# Mutations in a minibinder against the putative N-acetyltransferase YsnE

The target was the putative N-acetyltransferase YsnE from Rhodobacterales.

Target sequence: MIQDCFTIDAITGPDTAVDLVLSRHFADMRAGSPEESCHVMTSQGLRNSGALLYALRDHSGEVCAVGALKPFKDGVELKSMHTVREKRGLGYGGAVLHSLLETAKFQGAKAAWLETGTQPGFAAARAMYFSAGFEECQPFGSYTADPLSTYMVLNLS

Starting binder sequence: QDDVEAGGRRWRPLRPGVYVVAQPAGYLIFMEGGRLTLRRIPHHPELRRRAAADPPRLARELLR

Folding the sequences together gives this model.
Amino acid sequence: MIQDCFTIDAITGPDTAVDLVLSRHFADMRAGSPEESCHVMTSQGLRNSGALLYALRDHSGEVCAVGALKPFKDGVELKSMHTVREKRGLGYGGAVLHSLLETAKFQGAKAAWLETGTQPGFAAARAMYFSAGFEECQPFGSYTADPLSTYMVLNLS
Amino acid sequence: QDDVEAGGRRWRPLRPGVYVVAQPAGYLIFMEGGRLTLRRIPHHPELRRRAAADPPRLARELLR
């Protein structure tokens, strides 16, 4: 009951709890992927690239999930979507996703783009994006075709 | 204080400078100074119905 109460806020400055979550995410990606290409960014690195990170906290104040918005074309790119391993299966990923989409719509974005993995370990993420109405698309921006990557887009208009 | 139209939503006043709406995917969305935040409405049919009918009232209960 109380576990369904949470907040989602933009991370605009230093945040040790968020940085620990990003560090775990980065370590998990290295352990689960032998490919040398890793696009995980720190909270500072995300801000330097023009992306704004958001964090979801439960009622105890514990960071459960994160995601970022980066301006791209007439919309946004969703980046760094990550749910803490111990908190998966509780709807936090979807909460962050819908929060970012509403924020993008409020700001006038016409579409949202993302890149995610093709491996079985990303099946839950792909299902979440399909359920939100994302569809597969061609690589966008500086991305190129990669057998380990799926590219998706959602029209927000 | 009157309702406000923004971001394709009709926002209900919660308190001075703060507005709220219920989003169909099951969230209360708060607007203050052009900034949005979200809180998940618990998975309970009655709470979801109450959110649609009176977002400010449900928001006050959940913030308590």

All structures and outcomes here were computed from predicted models of the binding interface, and none was measured.

## R35L and L62K

The variant combining R35L and L62K scored below the starting design, which remained the running best. Binder Arg35, on strand 5, had formed a salt bridge with target Asp9, while binder Leu62, in helix 2, had no consistent contact. The variant could not be placed reliably on the target. Losing the salt bridge is the likelier cause, though the mutations were not tested separately.

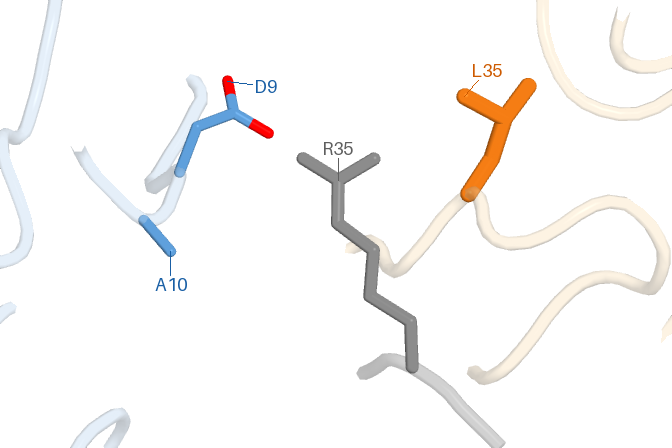
R35L overlaid on the earlier pose, with the old side chain gray, the new one orange, and target Asp9 and Ala10 blue. Each close-up shows one of several predicted models, with close polar atoms joined by dashes; the discussion ignores those that don't recur across predictions.

## R9A

R9A, on binder strand 2, was predicted to impair binding and was dropped. Arg9 had paired with target Glu102, despite sitting near the like charge of target Lys105. With alanine, no dependable binding mode emerged, perhaps because a methyl group offers the glutamate no polar partner.

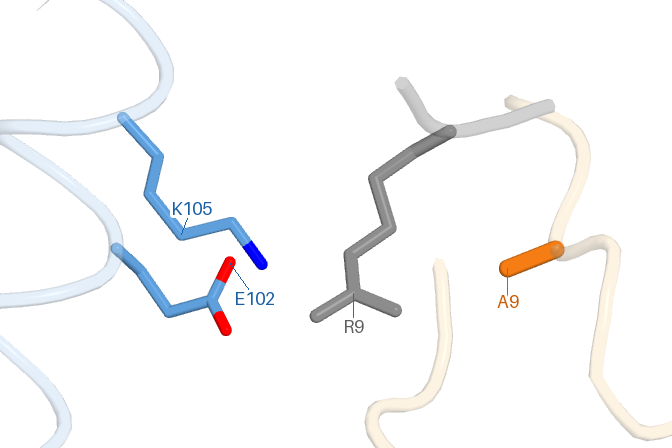
R9A overlaid on the earlier pose, beside target Glu102 and Lys105.

## R9S and R39F

With R9S and R39F, the binder was predicted to bind better, and this variant became the running best. Binder Ser9 hydrogen-bonded to both target Glu102 and Lys105, as a neutral hydroxyl can without repelling either. On strand 5, Arg39 had only grazed target Phe6 and Thr7, whereas Phe39 packed against target Met1 and Cys5.

The pose also shifted. Binder Val4, Trp11 and Gln23 gained packing with target Phe106, Glu102 and His98, respectively, while binder Tyr27, Ile29 and Leu36 lost theirs with target Phe6, Glu102 and Phe106. Neither mutation can be credited alone.

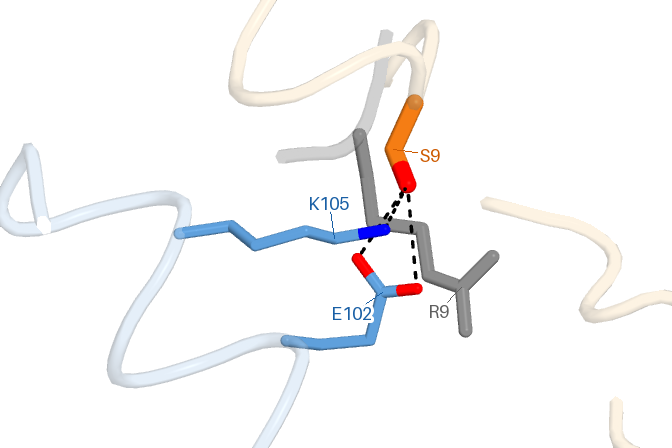
R9S beside target Glu102 and Lys105, with the old binder overlaid on the new pose.

## L38Y

L38Y scored far below the running best. Binder Leu38, on strand 5, had shared a backbone hydrogen bond with target Phe6 and nestled among target Ile8, Ala95 and Ser99. The tyrosine variant gave no trustworthy complex, suggesting that this space between the target's strand and helix is too tight for an aromatic ring.

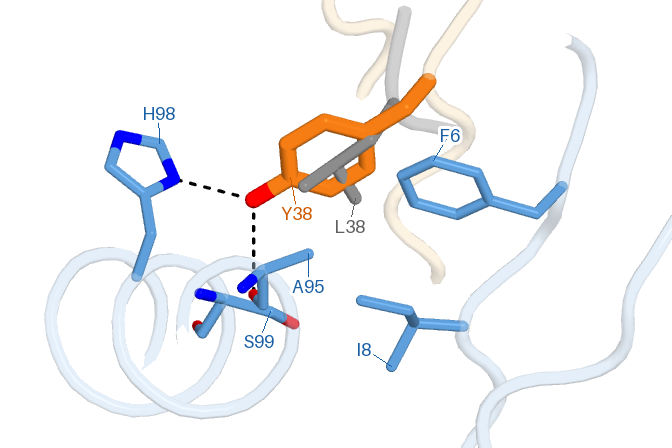
L38Y among target Phe6, Ile8, Ala95, His98 and Ser99.

## A25E

The A25E variant was predicted to bind worse and was set aside. Ala25, in a binder loop, had rested against target His98, and with glutamate the binder's placement became uncertain. A longer, charged side chain may fit poorly where a methyl group had met the histidine.

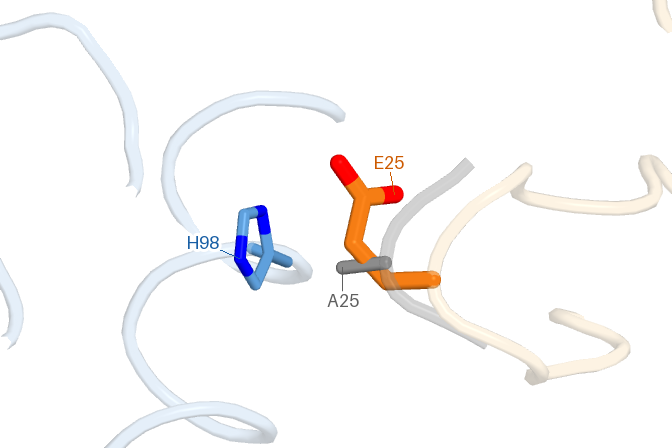
A25E next to target His98.

## Y27S

Y27S, on binder strand 4, scored below the running best. Tyr27 had hydrogen-bonded to the backbone of target Gly91 and lain across target Gly94 and Ala95. The variant had no well-defined pose. Serine keeps a hydroxyl but is probably too short to reach that backbone or cover the flat surface those small residues present.

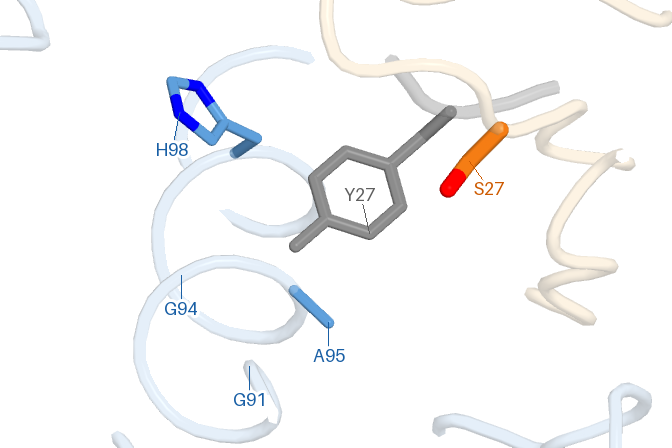
Y27S near target Gly91, Gly94, Ala95 and His98.

## S9G

S9G was predicted to impair binding, so serine stayed. Binder Ser9 had hydrogen-bonded to target Glu102 and Lys105, while glycine made no lasting contact. Elsewhere, binder Val21 gained packing with target Glu102, and binder Val4 lost target Phe106. Together with R9A, this suggests that position 9 benefits from a polar side chain.

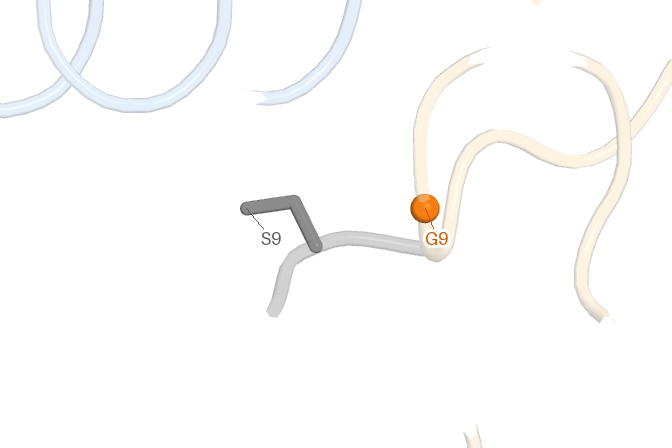
S9G with the old binder overlaid on the new pose and no target residue close enough to draw.

## R40E

The charge reversal R40E scored far below the running best. Binder Arg40, on strand 5, had held target Asp4 through a backbone hydrogen bond, packing and a salt bridge. The variant could not be modelled on the target with confidence. Glutamate would set one negative charge beside another, plausibly disturbing the backbone pairing as well.

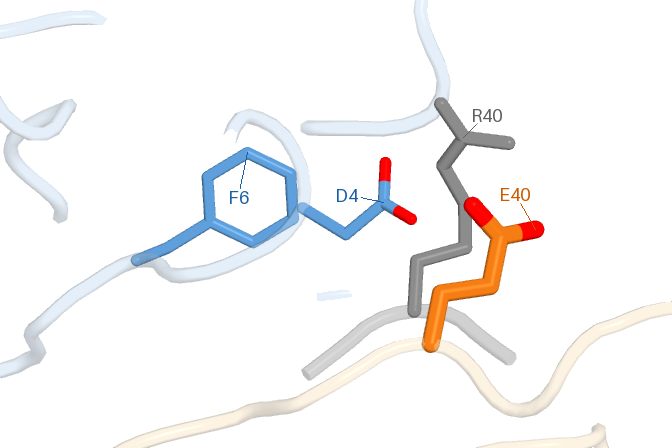
R40E beside target Asp4 and Phe6.

## L38V

L38V was predicted to improve binding and was carried forward. Binder Val38 kept the backbone hydrogen bond with target Phe6 and the packing with target Ile8, but its side chain now met Phe6 in place of target Ala95 and Ser99. Binder Ile29 and Leu36 gained packing with target Ser99 and Ile8, respectively. Binder Gln23 lost a hydrogen bond to target Glu102, and binder Pro42 lost touch with target Met1. Valine is compact and favors strands, so it may let its neighbours settle closer, consistent with the poor showing of bulky tyrosine.

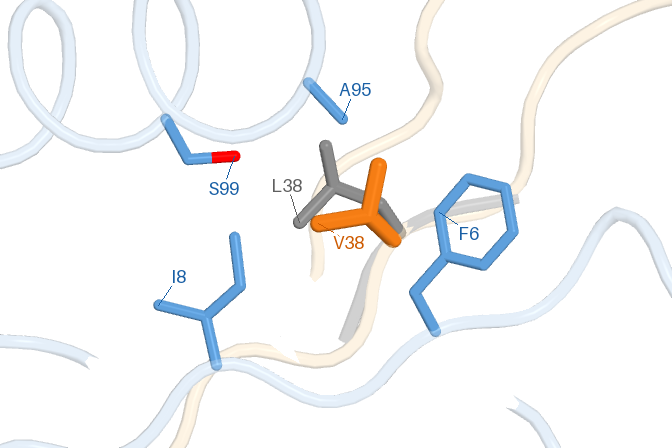
L38V among target Phe6, Ile8, Ala95 and Ser99.

## L36F

L36F scored about level with the running best and was not kept. Like leucine, Phe36 on binder strand 5 paired with the backbone of target Ile8 and packed against Ile8 and Ser99, and it also reached target Tyr54 and Thr103. Binder Trp11 and Gln23 gained hydrogen bonds to target Glu102, while binder Ile29 traded target Ser99 for His98. The ring was accommodated, but the contacts do not explain why it brought no gain.

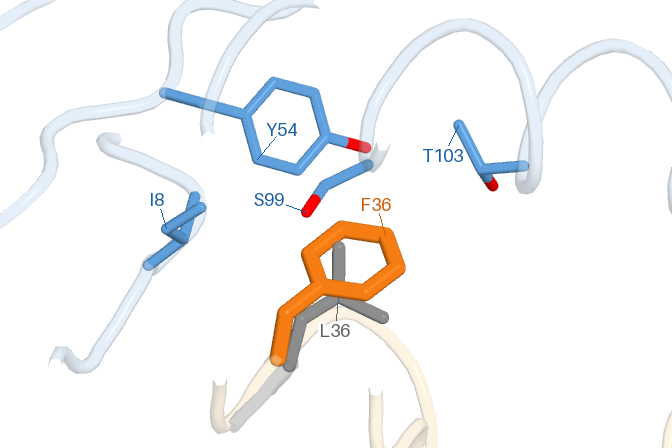
L36F among target Ile8, Tyr54, Ser99 and Thr103.

## V21K and A25E

The variant with V21K and A25E was predicted to bind far worse and was discarded. Binder Val21, on strand 3, had leaned on target Glu102, and binder Ala25 on target His98. No reliable arrangement was found, even though lysine could in principle pair with the glutamate. A25E alone had cost less in an earlier background, so V21K may have added to the harm.

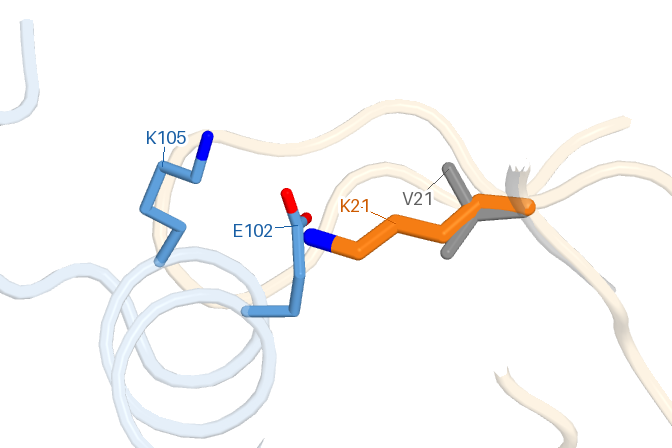
V21K overlaid on the earlier pose, near target Glu102 and Lys105.

## I29T

I29T, on binder strand 4, was predicted to impair binding severely, and isoleucine was retained. Ile29 had packed against Ser99 and Glu102 on the target helix, and threonine left the pose unresolved. Both residues are branched at the beta carbon, so the loss more likely reflects threonine's smaller size and polarity than any difficulty forming a strand.

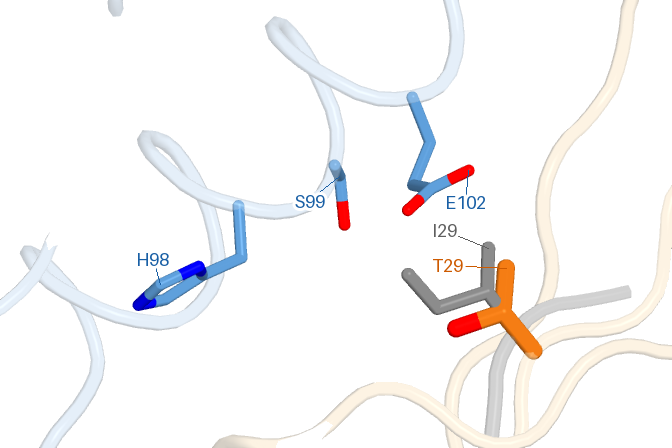
I29T facing target His98, Ser99 and Glu102.

## A25V and V38F

Together, A25V and V38F scored far below the running best. Binder Ala25 had contacted target His98, and binder Val38 had fitted against target Phe6 and Ile8. With both enlarged, the prediction gave no convincing complex. Crowding at position 38 would echo L38Y, although the valine at position 25 may also have contributed.

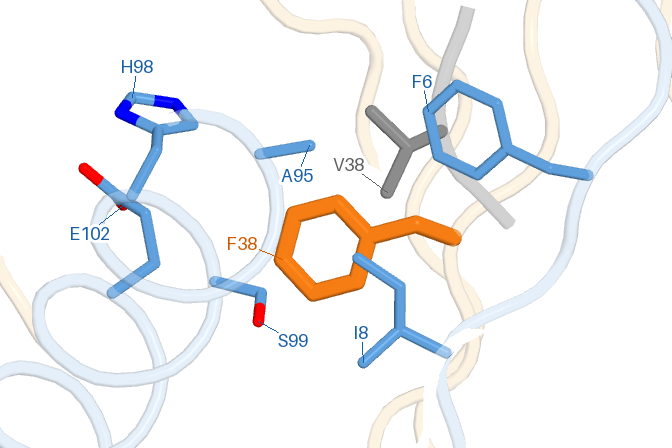
V38F among target Phe6, Ile8, Ala95, His98, Ser99 and Glu102.

## A6E and Q23S

A binder carrying A6E and Q23S was predicted to bind worse, and neither mutation was kept. On strand 1, Ala6 had packed against target Lys105, but Glu6 found no stable partner despite its complementary charge. On strand 3, Gln23 had hydrogen-bonded to target His98 and packed against His98 and Glu102, which Ser23 merely brushed.

Binder Ser9 also lost its hydrogen bonds, and binder Val4 lost target Phe106. New contacts from binder Trp11 to the backbone of target Glu102 and from binder Phe39 to target Ile2 apparently did not compensate. Either mutation could be responsible.

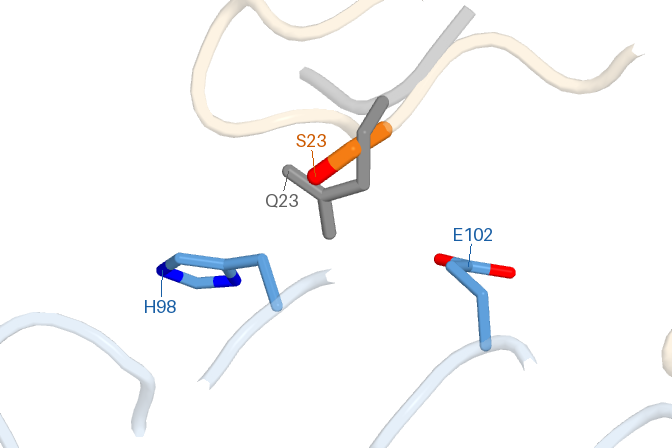
Q23S beside target His98 and Glu102.

## G34N and P42K

The loop mutations G34N and P42K scored far above the running best, and both were carried forward. Binder Gly34 had only skimmed target Ile8, Asp9 and Ala10, whereas Asn34 packed against Ala10 and formed a backbone hydrogen bond with it, extending the pairing along strand 5. Neither Pro42 nor Lys42 made a persistent contact, but nearby binder His44 gained a hydrogen bond to target Asp4. The gain could come from the longer pairing, from a loop freed of proline's constraint, or from both.

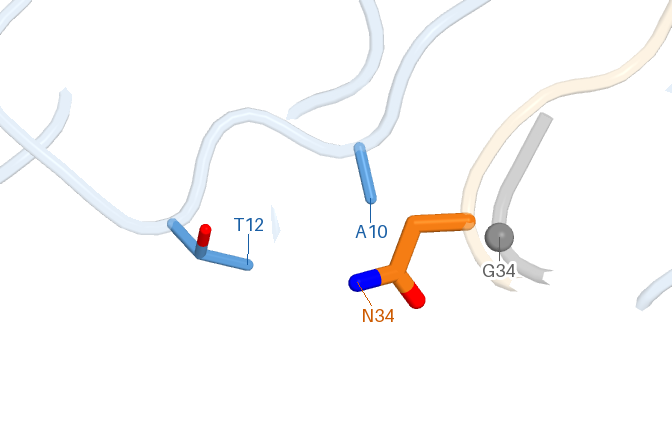
G34N near target Ala10 and Thr12.

## N34L

N34L left predicted binding essentially unchanged, so asparagine stayed. Binder Leu34 made the same backbone hydrogen bond and packing with target Ala10. That a polar and a nonpolar residue served alike suggests that the asparagine's side-chain amide is dispensable.

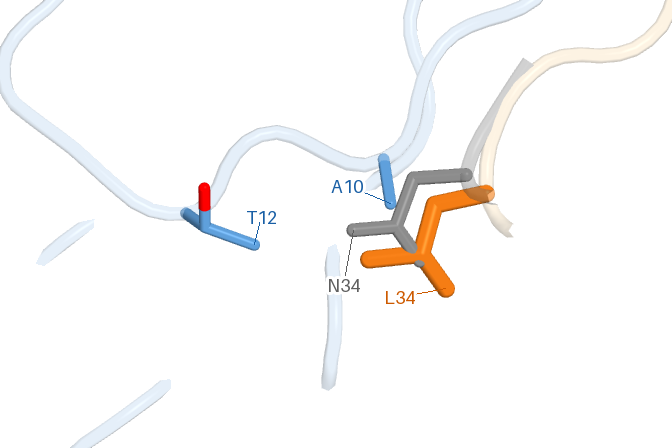
N34L near target Ala10 and Thr12.

## P13F

The P13F variant was predicted to bind better and became the running best. Position 13, on binder strand 2, had no consistent target contact before or after, so the contacts do not explain the result. Proline lacks a backbone NH and often disrupts sheets, and replacing it may have steadied the binder's fold.

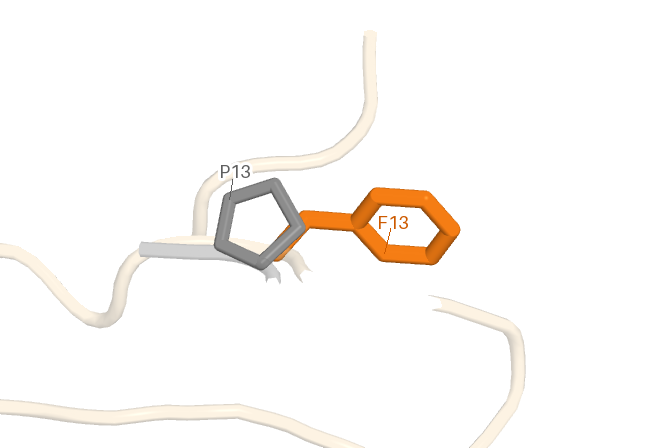
P13F, with no target residue close enough to draw.

## Q23Y

Q23Y was predicted to impair binding sharply and was dropped. Binder Tyr23 preserved glutamine's hydrogen bond to target His98 and its packing with His98 and Glu102. However, binder Tyr27 lost a hydrogen bond to the backbone of target Ala95, and binder Ile29 came away from target Ser99 and Glu102. The bulky ring may have propped neighbouring strand 4 off the target helix.

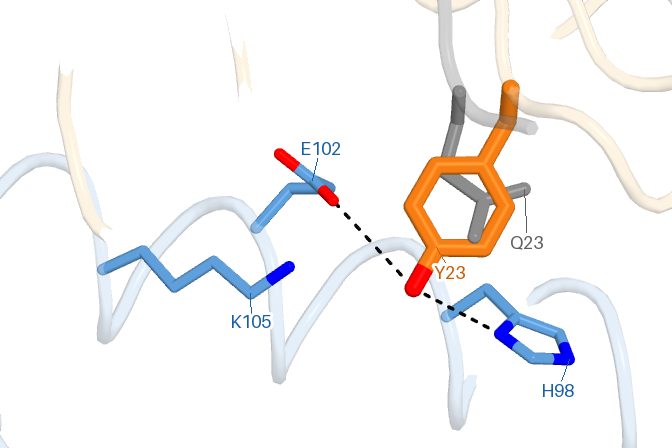
Q23Y beside target His98, Glu102 and Lys105.

## H44D

H44D scored about the same as the running best, which kept its histidine. In this binder loop, His44 had hydrogen-bonded to target Asp4, while Asp44 made no regular contact. That bond therefore seems to contribute little, and probably did not account for the large gain with G34N and P42K.

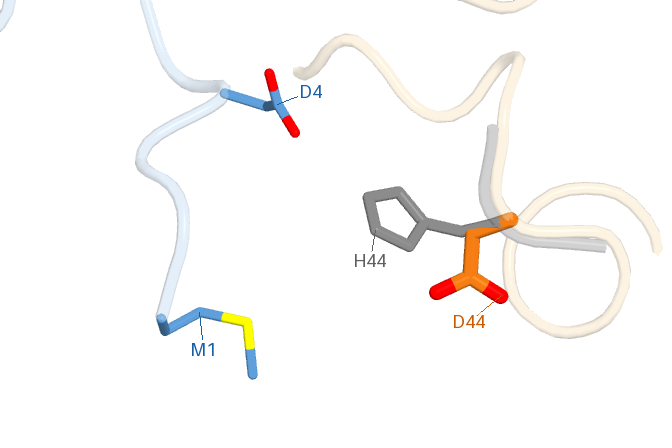
H44D near target Met1 and Asp4.

## The final design

The best design overall was the P13F variant, which carried R9S, P13F, G34N, L38V, R39F and P42K. It was predicted to bind far better than the starting design, and its interface was modelled with confidence.

Final binder sequence: QDDVEAGGSRWRFLRPGVYVVAQPAGYLIFMEGNRLTVFRIKHHPELRRRAAADPPRLARELLR

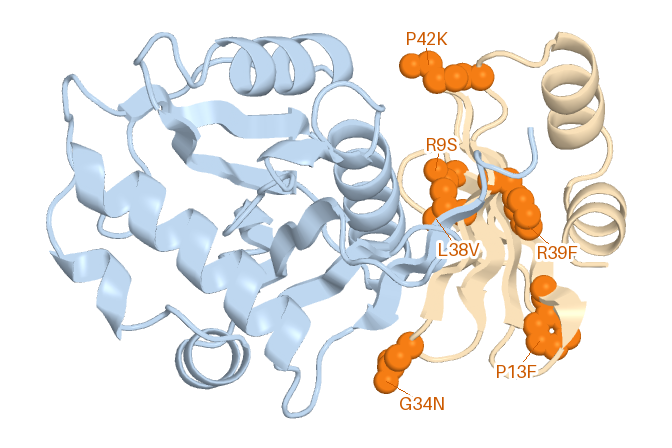
The final complex, with the target pale blue, the binder pale orange, and side chains that differ from the start as orange spheres.

## What this target wants from a binder

The predictions favored a binder strand laid along target residues Asp4 to Ala10, with binder positions 34, 36, 38 and 40 pairing backbone to backbone with target Ala10, Ile8, Phe6 and Asp4. Positive charges suited both ends, with binder Arg35 facing target Asp9 and binder Arg40 facing target Asp4. Between them, position 38 did best with compact valine, while position 36 accepted leucine or phenylalanine. Asparagine and leucine served equally at position 34, and binder Phe39 covered target Cys5, though its contribution was never isolated.

Against the target helix, the models favored a small hydroxyl at binder position 9 to bridge target Glu102 and Lys105, with Gln23 and Ala25 meeting target His98. Binder Tyr27 supplied a ring and a hydrogen bond at target Ala95, and binder Ile29 supplied nonpolar bulk at target Ser99 and Glu102. Binder Val4, Trp11, Tyr19 and Met31 surrounded target Phe106 but were not varied. Away from the interface, phenylalanine was preferred to proline at binder position 13.

The predictions disfavored aromatic rings at binder positions 23 and 38, glutamate at 25 and 40, smaller polar residues at 27 and 29, and the loss of a polar side chain at 9.